The target is a DUF4878 domain-containing protein from Sutterella, possibly just one domain of it.

Target sequence: MINRRRFIQASALLIAGTSTLALTGCGSPKTPEDVACAFVRALYRGDAAEATKFFHVPADAKGAEVKIAEAKISESAAQAKDSASKQGGLRDVSIMEPVAKEAIEAGKCRARVKVAFGNGSSKVETAQLIKTEKGWLVTFGL

Starting nanobody, numbered sequentially: DVQLQESGGGLVQAGGSLRLSCAASGSLRNFLYVGWWRQAPGKEREFVARIADGVPPVLADSVKGRFTISIDSAENTLALQMNRLKPEDTAVYYCFAYGGEKYWGQGTQVTVSS

A model of the two together, with the target as the first chain:
Amino acid sequence: MINRRRFIQASALLIAGTSTLALTGCGSPKTPEDVACAFVRALYRGDAAEATKFFHVPADAKGAEVKIAEAKISESAAQAKDSASKQGGLRDVSIMEPVAKEAIEAGKCRARVKVAFGNGSSKVETAQLIKTEKGWLVTFGL
Amino acid sequence: DVQLQESGGGLVQAGGSLRLSCAASGSLRNFLYVGWWRQAPGKEREFVARIADGVPPVLADSVKGRFTISIDSAENTLALQMNRLKPEDTAVYYCFAYGGEKYWGQGTQVTVSS
């Protein structure tokens, strides 16, 4: 009984003394698995603006290429939302399996994300991710 | 690995038509955009056309009204329909995909005779 409270008090002291608990990123996903799930979830909710936050446009991209990326994400979100609506709505988004350590170290990986729908069906989406200075982001080229 | 393979090049008389195709090992729609570039003898490689979902295709001024770019999703192929060909269109045509990295096909020769 008391052991959990004392462990929590010690952890709370560390948590209160660091910005890690606050995660100054305002709940931003950090791992490639979390980023992939957040991106796919945003698509299936039809939230193109949120999905765009997890997407990487190459550094040599120009204004036109940025607009192409935004348009493609918007279209994908609309299609994903429509697909979910036809299958009883979005129920859950989860990782199929952890990304391999070697891919994480290489800064470039693929993540398989299970999308579960309200009618009991599911689909697997594959996301390609690259490690950037801003963290892990989804990219094209799958 | 992304692999791009062109086909449909050849010899054609001025005023004629050709249709180039590009097959890809991965889904073409997963790239930011896909397109065609060409290189004439002694010249630098130049842009011809690009296509991406959700935006109008873009073509070089020199080919507007004569060339059409499209994606066949069922076949996963990129196409370039080239009409009213001119000797100046003679070049090696390359399939190109852009997304995270740049991917090039091996090229297909188009020769337009007078």

All structures and binding changes described here are computed predictions, not experimental observations.

The starting design has no reliably modelled position on the target, so its CDR2 residue Ala52 has no known partners. What does A52R do?

It is predicted to be harmful. The binding mode remains uncertain, leaving no contacts to explain why.

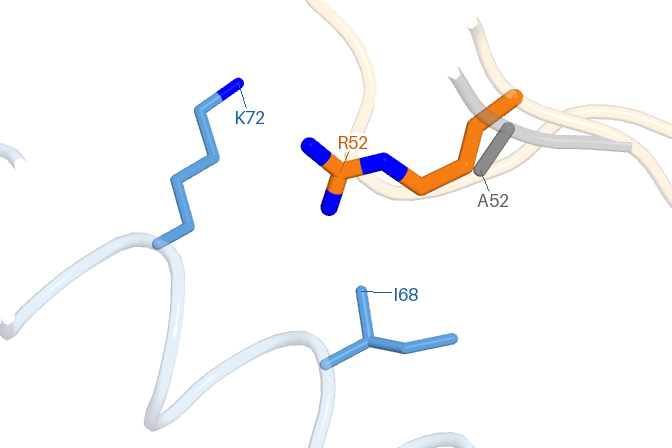
A52R near target Ile68 and Lys72, with the old side chain gray, the new one orange and target residues blue. These views use one predicted model apiece and draw its polar contacts as dashes; a bond that most other predictions lack is treated as absent in the text.

How does F31L/L32H/E101Y fare, changing CDR1 and CDR3 residues that likewise have no assigned contacts?

This candidate is a poorer predicted binder than the start. It too lacks a dependable placement, and no substitution can be singled out.

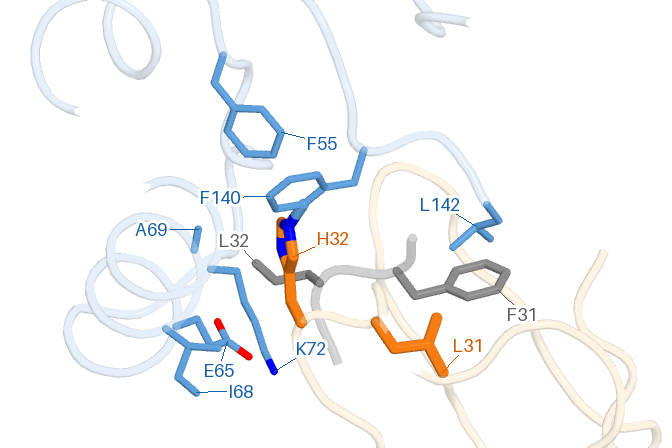
F31L and L32H near target Ile68, Lys72 and Phe140.

What happens when G54A adds a methyl group to CDR2's Gly54, whose partners are also unknown?

The candidate comes out ahead in the prediction and becomes the working design. A well-defined complex appears, with Ala54 against Ala71, Lys72 and Glu75 of a target helix. The methyl probably supplies a snug contact and may also stiffen the loop.

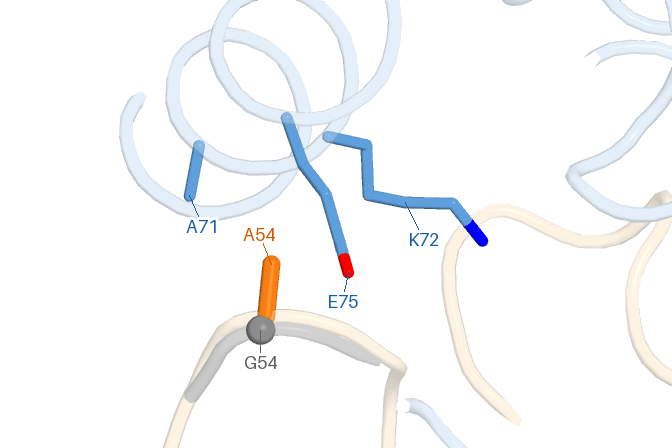
G54A beside target Ala71, Lys72 and Glu75.

Binder Ala54 rests on that helix, and Val55 on target Ile68. In CDR3, Tyr98 lies against target Pro58 and Glu65 and hydrogen-bonds to Asp60. What follows from A54G/V55R/Y98T?

The calculation disfavors it, and the placement becomes uncertain again. Undoing Ala54 could be enough, though the other substitutions also alter contact residues.

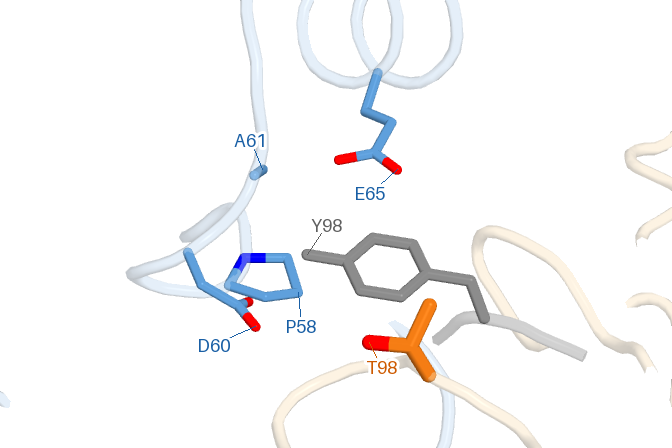
Y98T near target Pro58, Asp60, Ala61 and Glu65.

Binder Asn30 grazes target Phe140, Gly141 and Leu142, while Asp53 brushes Lys72 and Glu75 next to Ala54's helix contact. How does N30G/D53L/A54G compare?

It is predicted to destabilize the complex, and no clear binding mode survives. Losing the Ala54 methyl is again a plausible cause, but it is not isolated here.

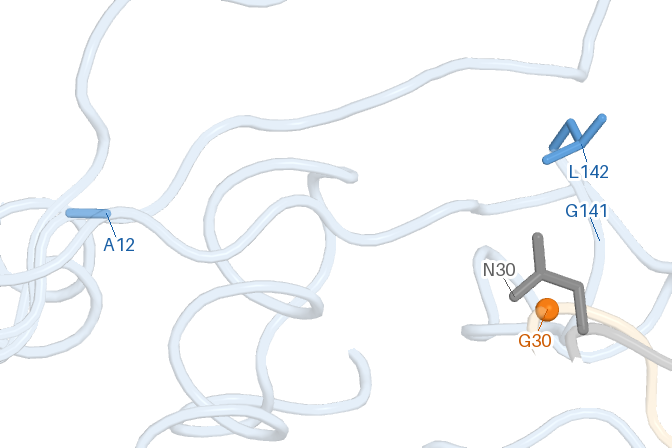
N30G near target Gly141 and Leu142.

The backbone of binder Arg29 hydrogen-bonds to target Lys72, Tyr98 meets target Pro58, Asp60 and Glu65, and Gly99 skims target Phe140. What is the effect of R29L/Y98L/G99I?

The candidate falls far behind in the prediction and cannot be placed with confidence. A branched side chain may crowd the space at Gly99, but any of the substitutions could contribute.

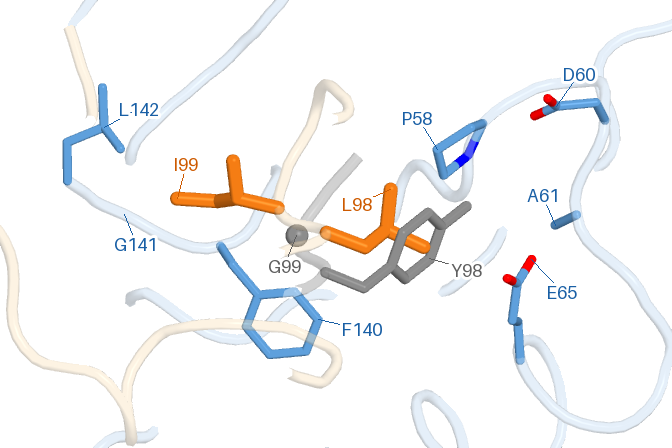
Y98L and G99I near target Pro58, Asp60, Glu65 and Phe140.

Binder Tyr33 hydrogen-bonds to target Glu65 and leans on both it and Ile68. Asp53 lightly meets target Lys72 and Glu75, and Ala54 sits against those and Ala71. What does Y33L/D53M/A54L bring?

It gives a much poorer predicted binder with no settled position. Leucine cannot make Tyr33's side-chain hydrogen bond and may be too bulky at 54, although these effects cannot be separated.

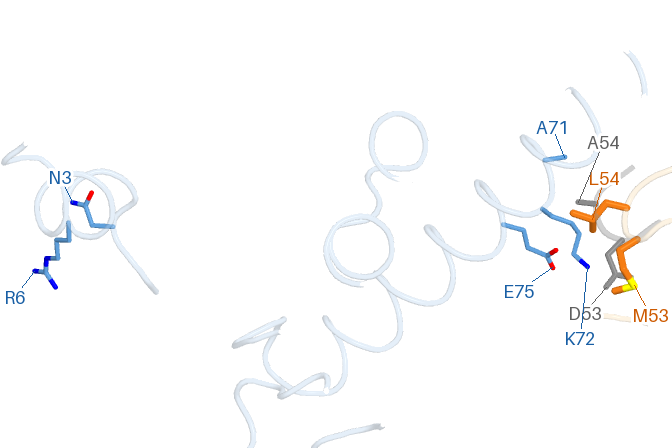
D53M and A54L near target Ala71, Lys72 and Glu75.

What about G99L alone, at the binder glycine that only just reaches target Phe140?

It is predicted to be very harmful, leaving the binding mode unresolved. This position probably has little room for a side chain, or needs a backbone shape that glycine adopts easily. Either would also fit the candidate containing G99I.

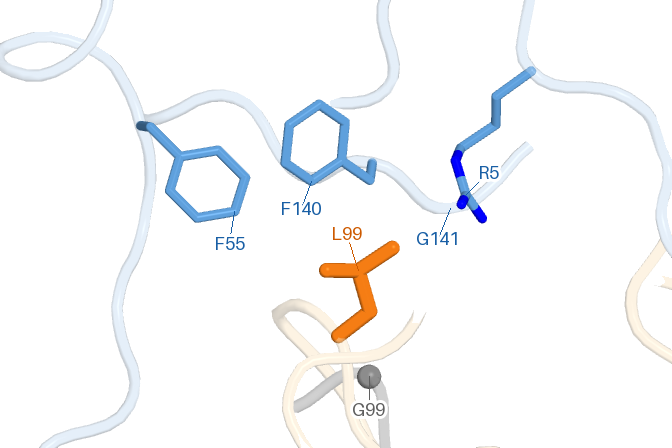
G99L near target Phe140 and Gly141.

Binder Asp53 has only glancing contact with target Lys72 and Glu75. How does D53S perform?

The substitution is predicted to be harmless, with no clear gain, so the working design keeps Asp53. Ser53 hydrogen-bonds to target Lys72, suggesting that one small polar side chain can stand in for another here.

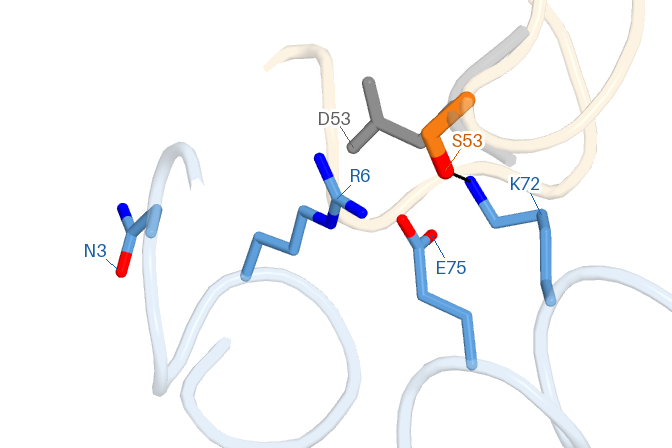
D53S near target Lys72 and Glu75.

Binder Tyr98 covers target Pro58 and Glu65 and hydrogen-bonds to Asp60. What does Y98L do by itself?

The calculation favors it, and it joins the working design. Leu98 keeps the Pro58 and Glu65 contacts without the hydrogen bond. Binder Gly100 gains a backbone-to-backbone hydrogen bond with target Phe140, while Val2 loses touch with target Leu142, and Ala54 with target Glu75. Leucine may preserve the nonpolar packing while letting CDR3 settle against the target's backbone.

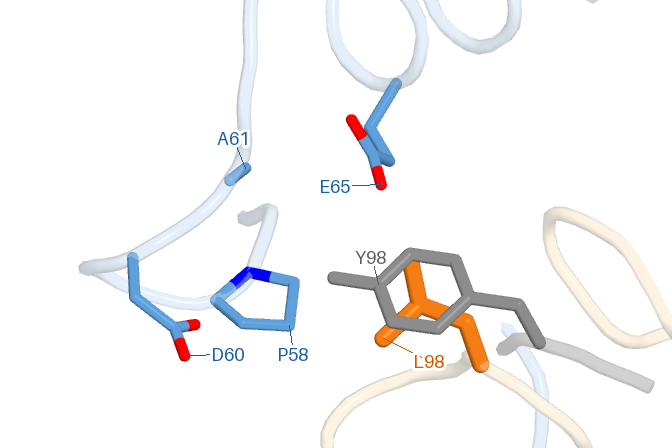
Y98L beside target Pro58, Asp60, Ala61 and Glu65.

Binder Asp53 now brushes only target Lys72. What comes of reversing its charge with D53R?

The candidate comes out behind in the prediction. Yet Arg53 forms a salt bridge with target Glu75, Ala54 regains that same residue, and the backbone of binder Leu32 hydrogen-bonds to target Lys72. These gains do not explain the result, though a long, positive side chain near Lys72 may carry a cost.

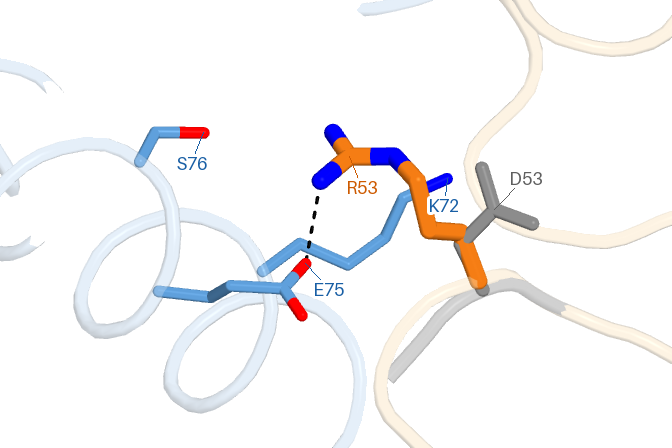
D53R near target Lys72 and Glu75.

Binder Leu32 nestles against target Glu65, Ile68, Ala69 and Phe140. Leu98 touches target Pro58 and Glu65, and Tyr103 grazes target Gly141 and Leu142. Where does L32I/L98Y/Y103K land?

It is predicted to stabilize the complex and becomes the working design. Ile32 trades Glu65 for Pro58, giving it wholly nonpolar partners. The restored Tyr98 keeps leucine's contacts and hydrogen-bonds to target Asp60 and the Ala61 backbone, while Lys103 only skims Leu142. Elsewhere, binder Asp53 forms a salt bridge with target Lys72, Ala54 meets target Glu75 again, and Glu101 makes a backbone-to-backbone hydrogen bond with target Gly141.

No single substitution can take the credit. Since leucine earlier beat tyrosine at 98, the preference there may depend on the surrounding residues.

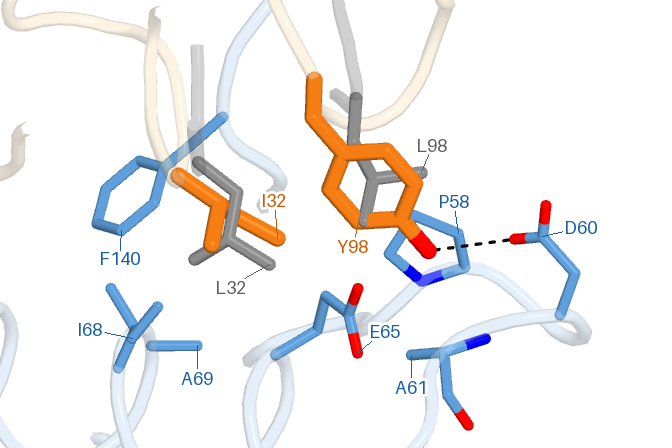
L32I and L98Y among target Pro58, Asp60, Glu65, Ile68 and Phe140.

Binder Tyr33 rests on target Glu65, and Tyr98 engages target Pro58, Asp60, Ala61 and Glu65. Glu101 has a salt bridge to target Lys108, a backbone bond to Gly141 and contact with Leu142. What is the result of Y33N/Y98P/E101Q?

The calculation strongly disfavors it and finds no trustworthy placement. The candidate removes two aromatic rings and a paired charge, and proline restricts the CDR3 backbone. Any of these could be responsible.

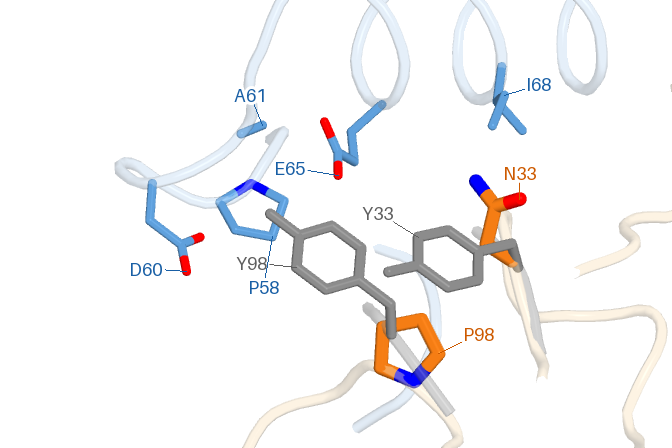
Y33N and Y98P near target Pro58, Asp60, Glu65 and Ile68.

Binder Gly100 shares a backbone-to-backbone hydrogen bond with target Phe140. How does G100V fare?

It yields a far better predicted binder and is carried forward. Val100 presses against target Thr139 and Leu142, its backbone bonds to those of both Phe140 and Gly141, and binder Tyr33 regains target Ile68. Valine favors an extended backbone, so it probably steadies this strand-like pairing while adding nonpolar contact.

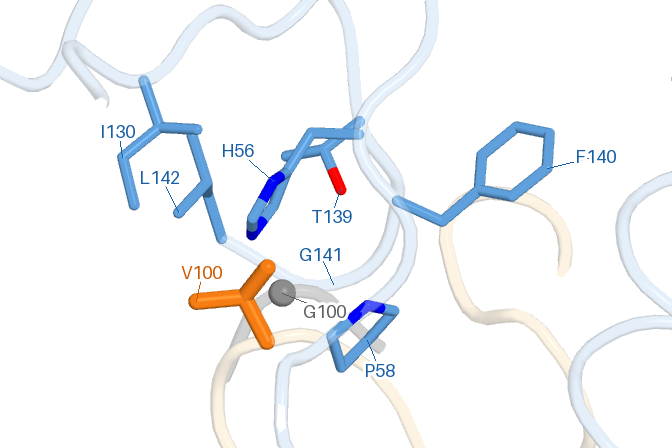
G100V beside target Thr139, Phe140, Gly141 and Leu142.

Binder Tyr98 lies across target Pro58, Asp60 and Glu65, hydrogen-bonding to Asp60 and the Ala61 backbone. What does Y98D do?

It is predicted to destabilize the complex severely, and the binding mode is no longer clear. Aspartate likely fails to cover Pro58 as tyrosine and leucine do, and it brings negative charge close to Asp60 and Glu65.

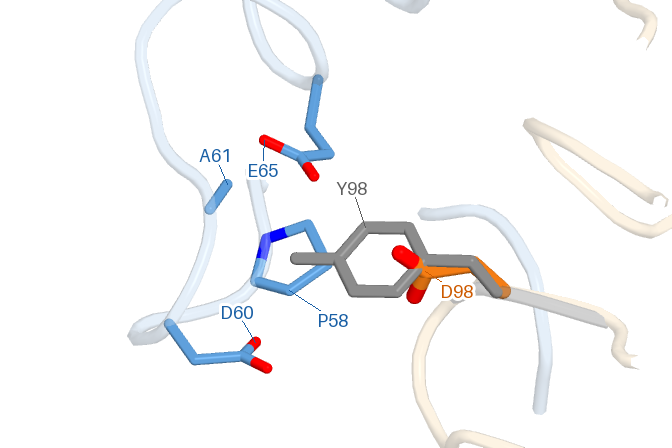
Y98D near target Pro58, Asp60, Ala61 and Glu65.

The best design overall carries L32I/G54A/G100V/Y103K, with Tyr98 back as it began. It is a far better predicted binder than the start and has a confidently modelled interface.

Final sequence: DVQLQESGGGLVQAGGSLRLSCAASGSLRNFIYVGWWRQAPGKEREFVARIADAVPPVLADSVKGRFTISIDSAENTLALQMNRLKPEDTAVYYCFAYGVEKKWGQGTQVTVSS

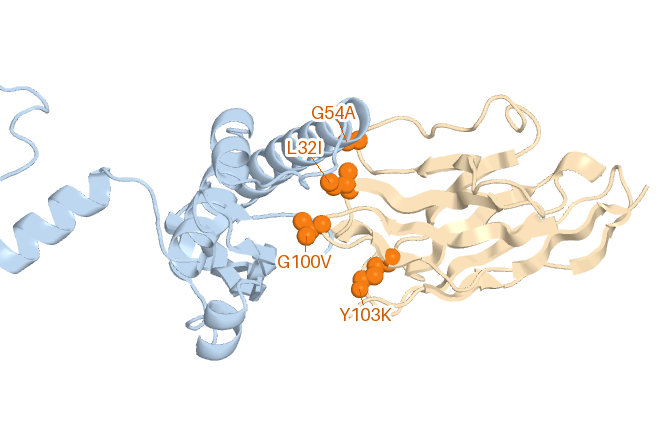
The final complex, with the target pale blue, the binder pale orange and side chains that differ from the start as orange spheres.

Along the target's helix, the predictions favor compact nonpolar side chains: alanine rather than glycine at binder position 54, against Ala71 and Glu75, and Ile32 among Ile68, Ala69 and nearby Pro58 and Phe140. Binder Tyr33, Arg50 and Val55 also cover Ile68, and the CDR1 backbone hydrogen-bonds to target Lys72. A small polar residue, aspartate or serine, suits binder position 53.

At the target's Thr139 to Leu142 stretch, the predictions favor backbone pairing with CDR3, with valine at binder position 100 and glycine kept at 99. Position 98 prefers a large side chain able to cover target Pro58, either tyrosine or leucine depending on context. Binder Glu101 and Lys102 complement target Lys108 and Asp60 with salt bridges, although neither is tested alone. The clearest things to avoid, according to the calculation, are bulk at binder position 99, aspartate at 98 and arginine at 52 or 53.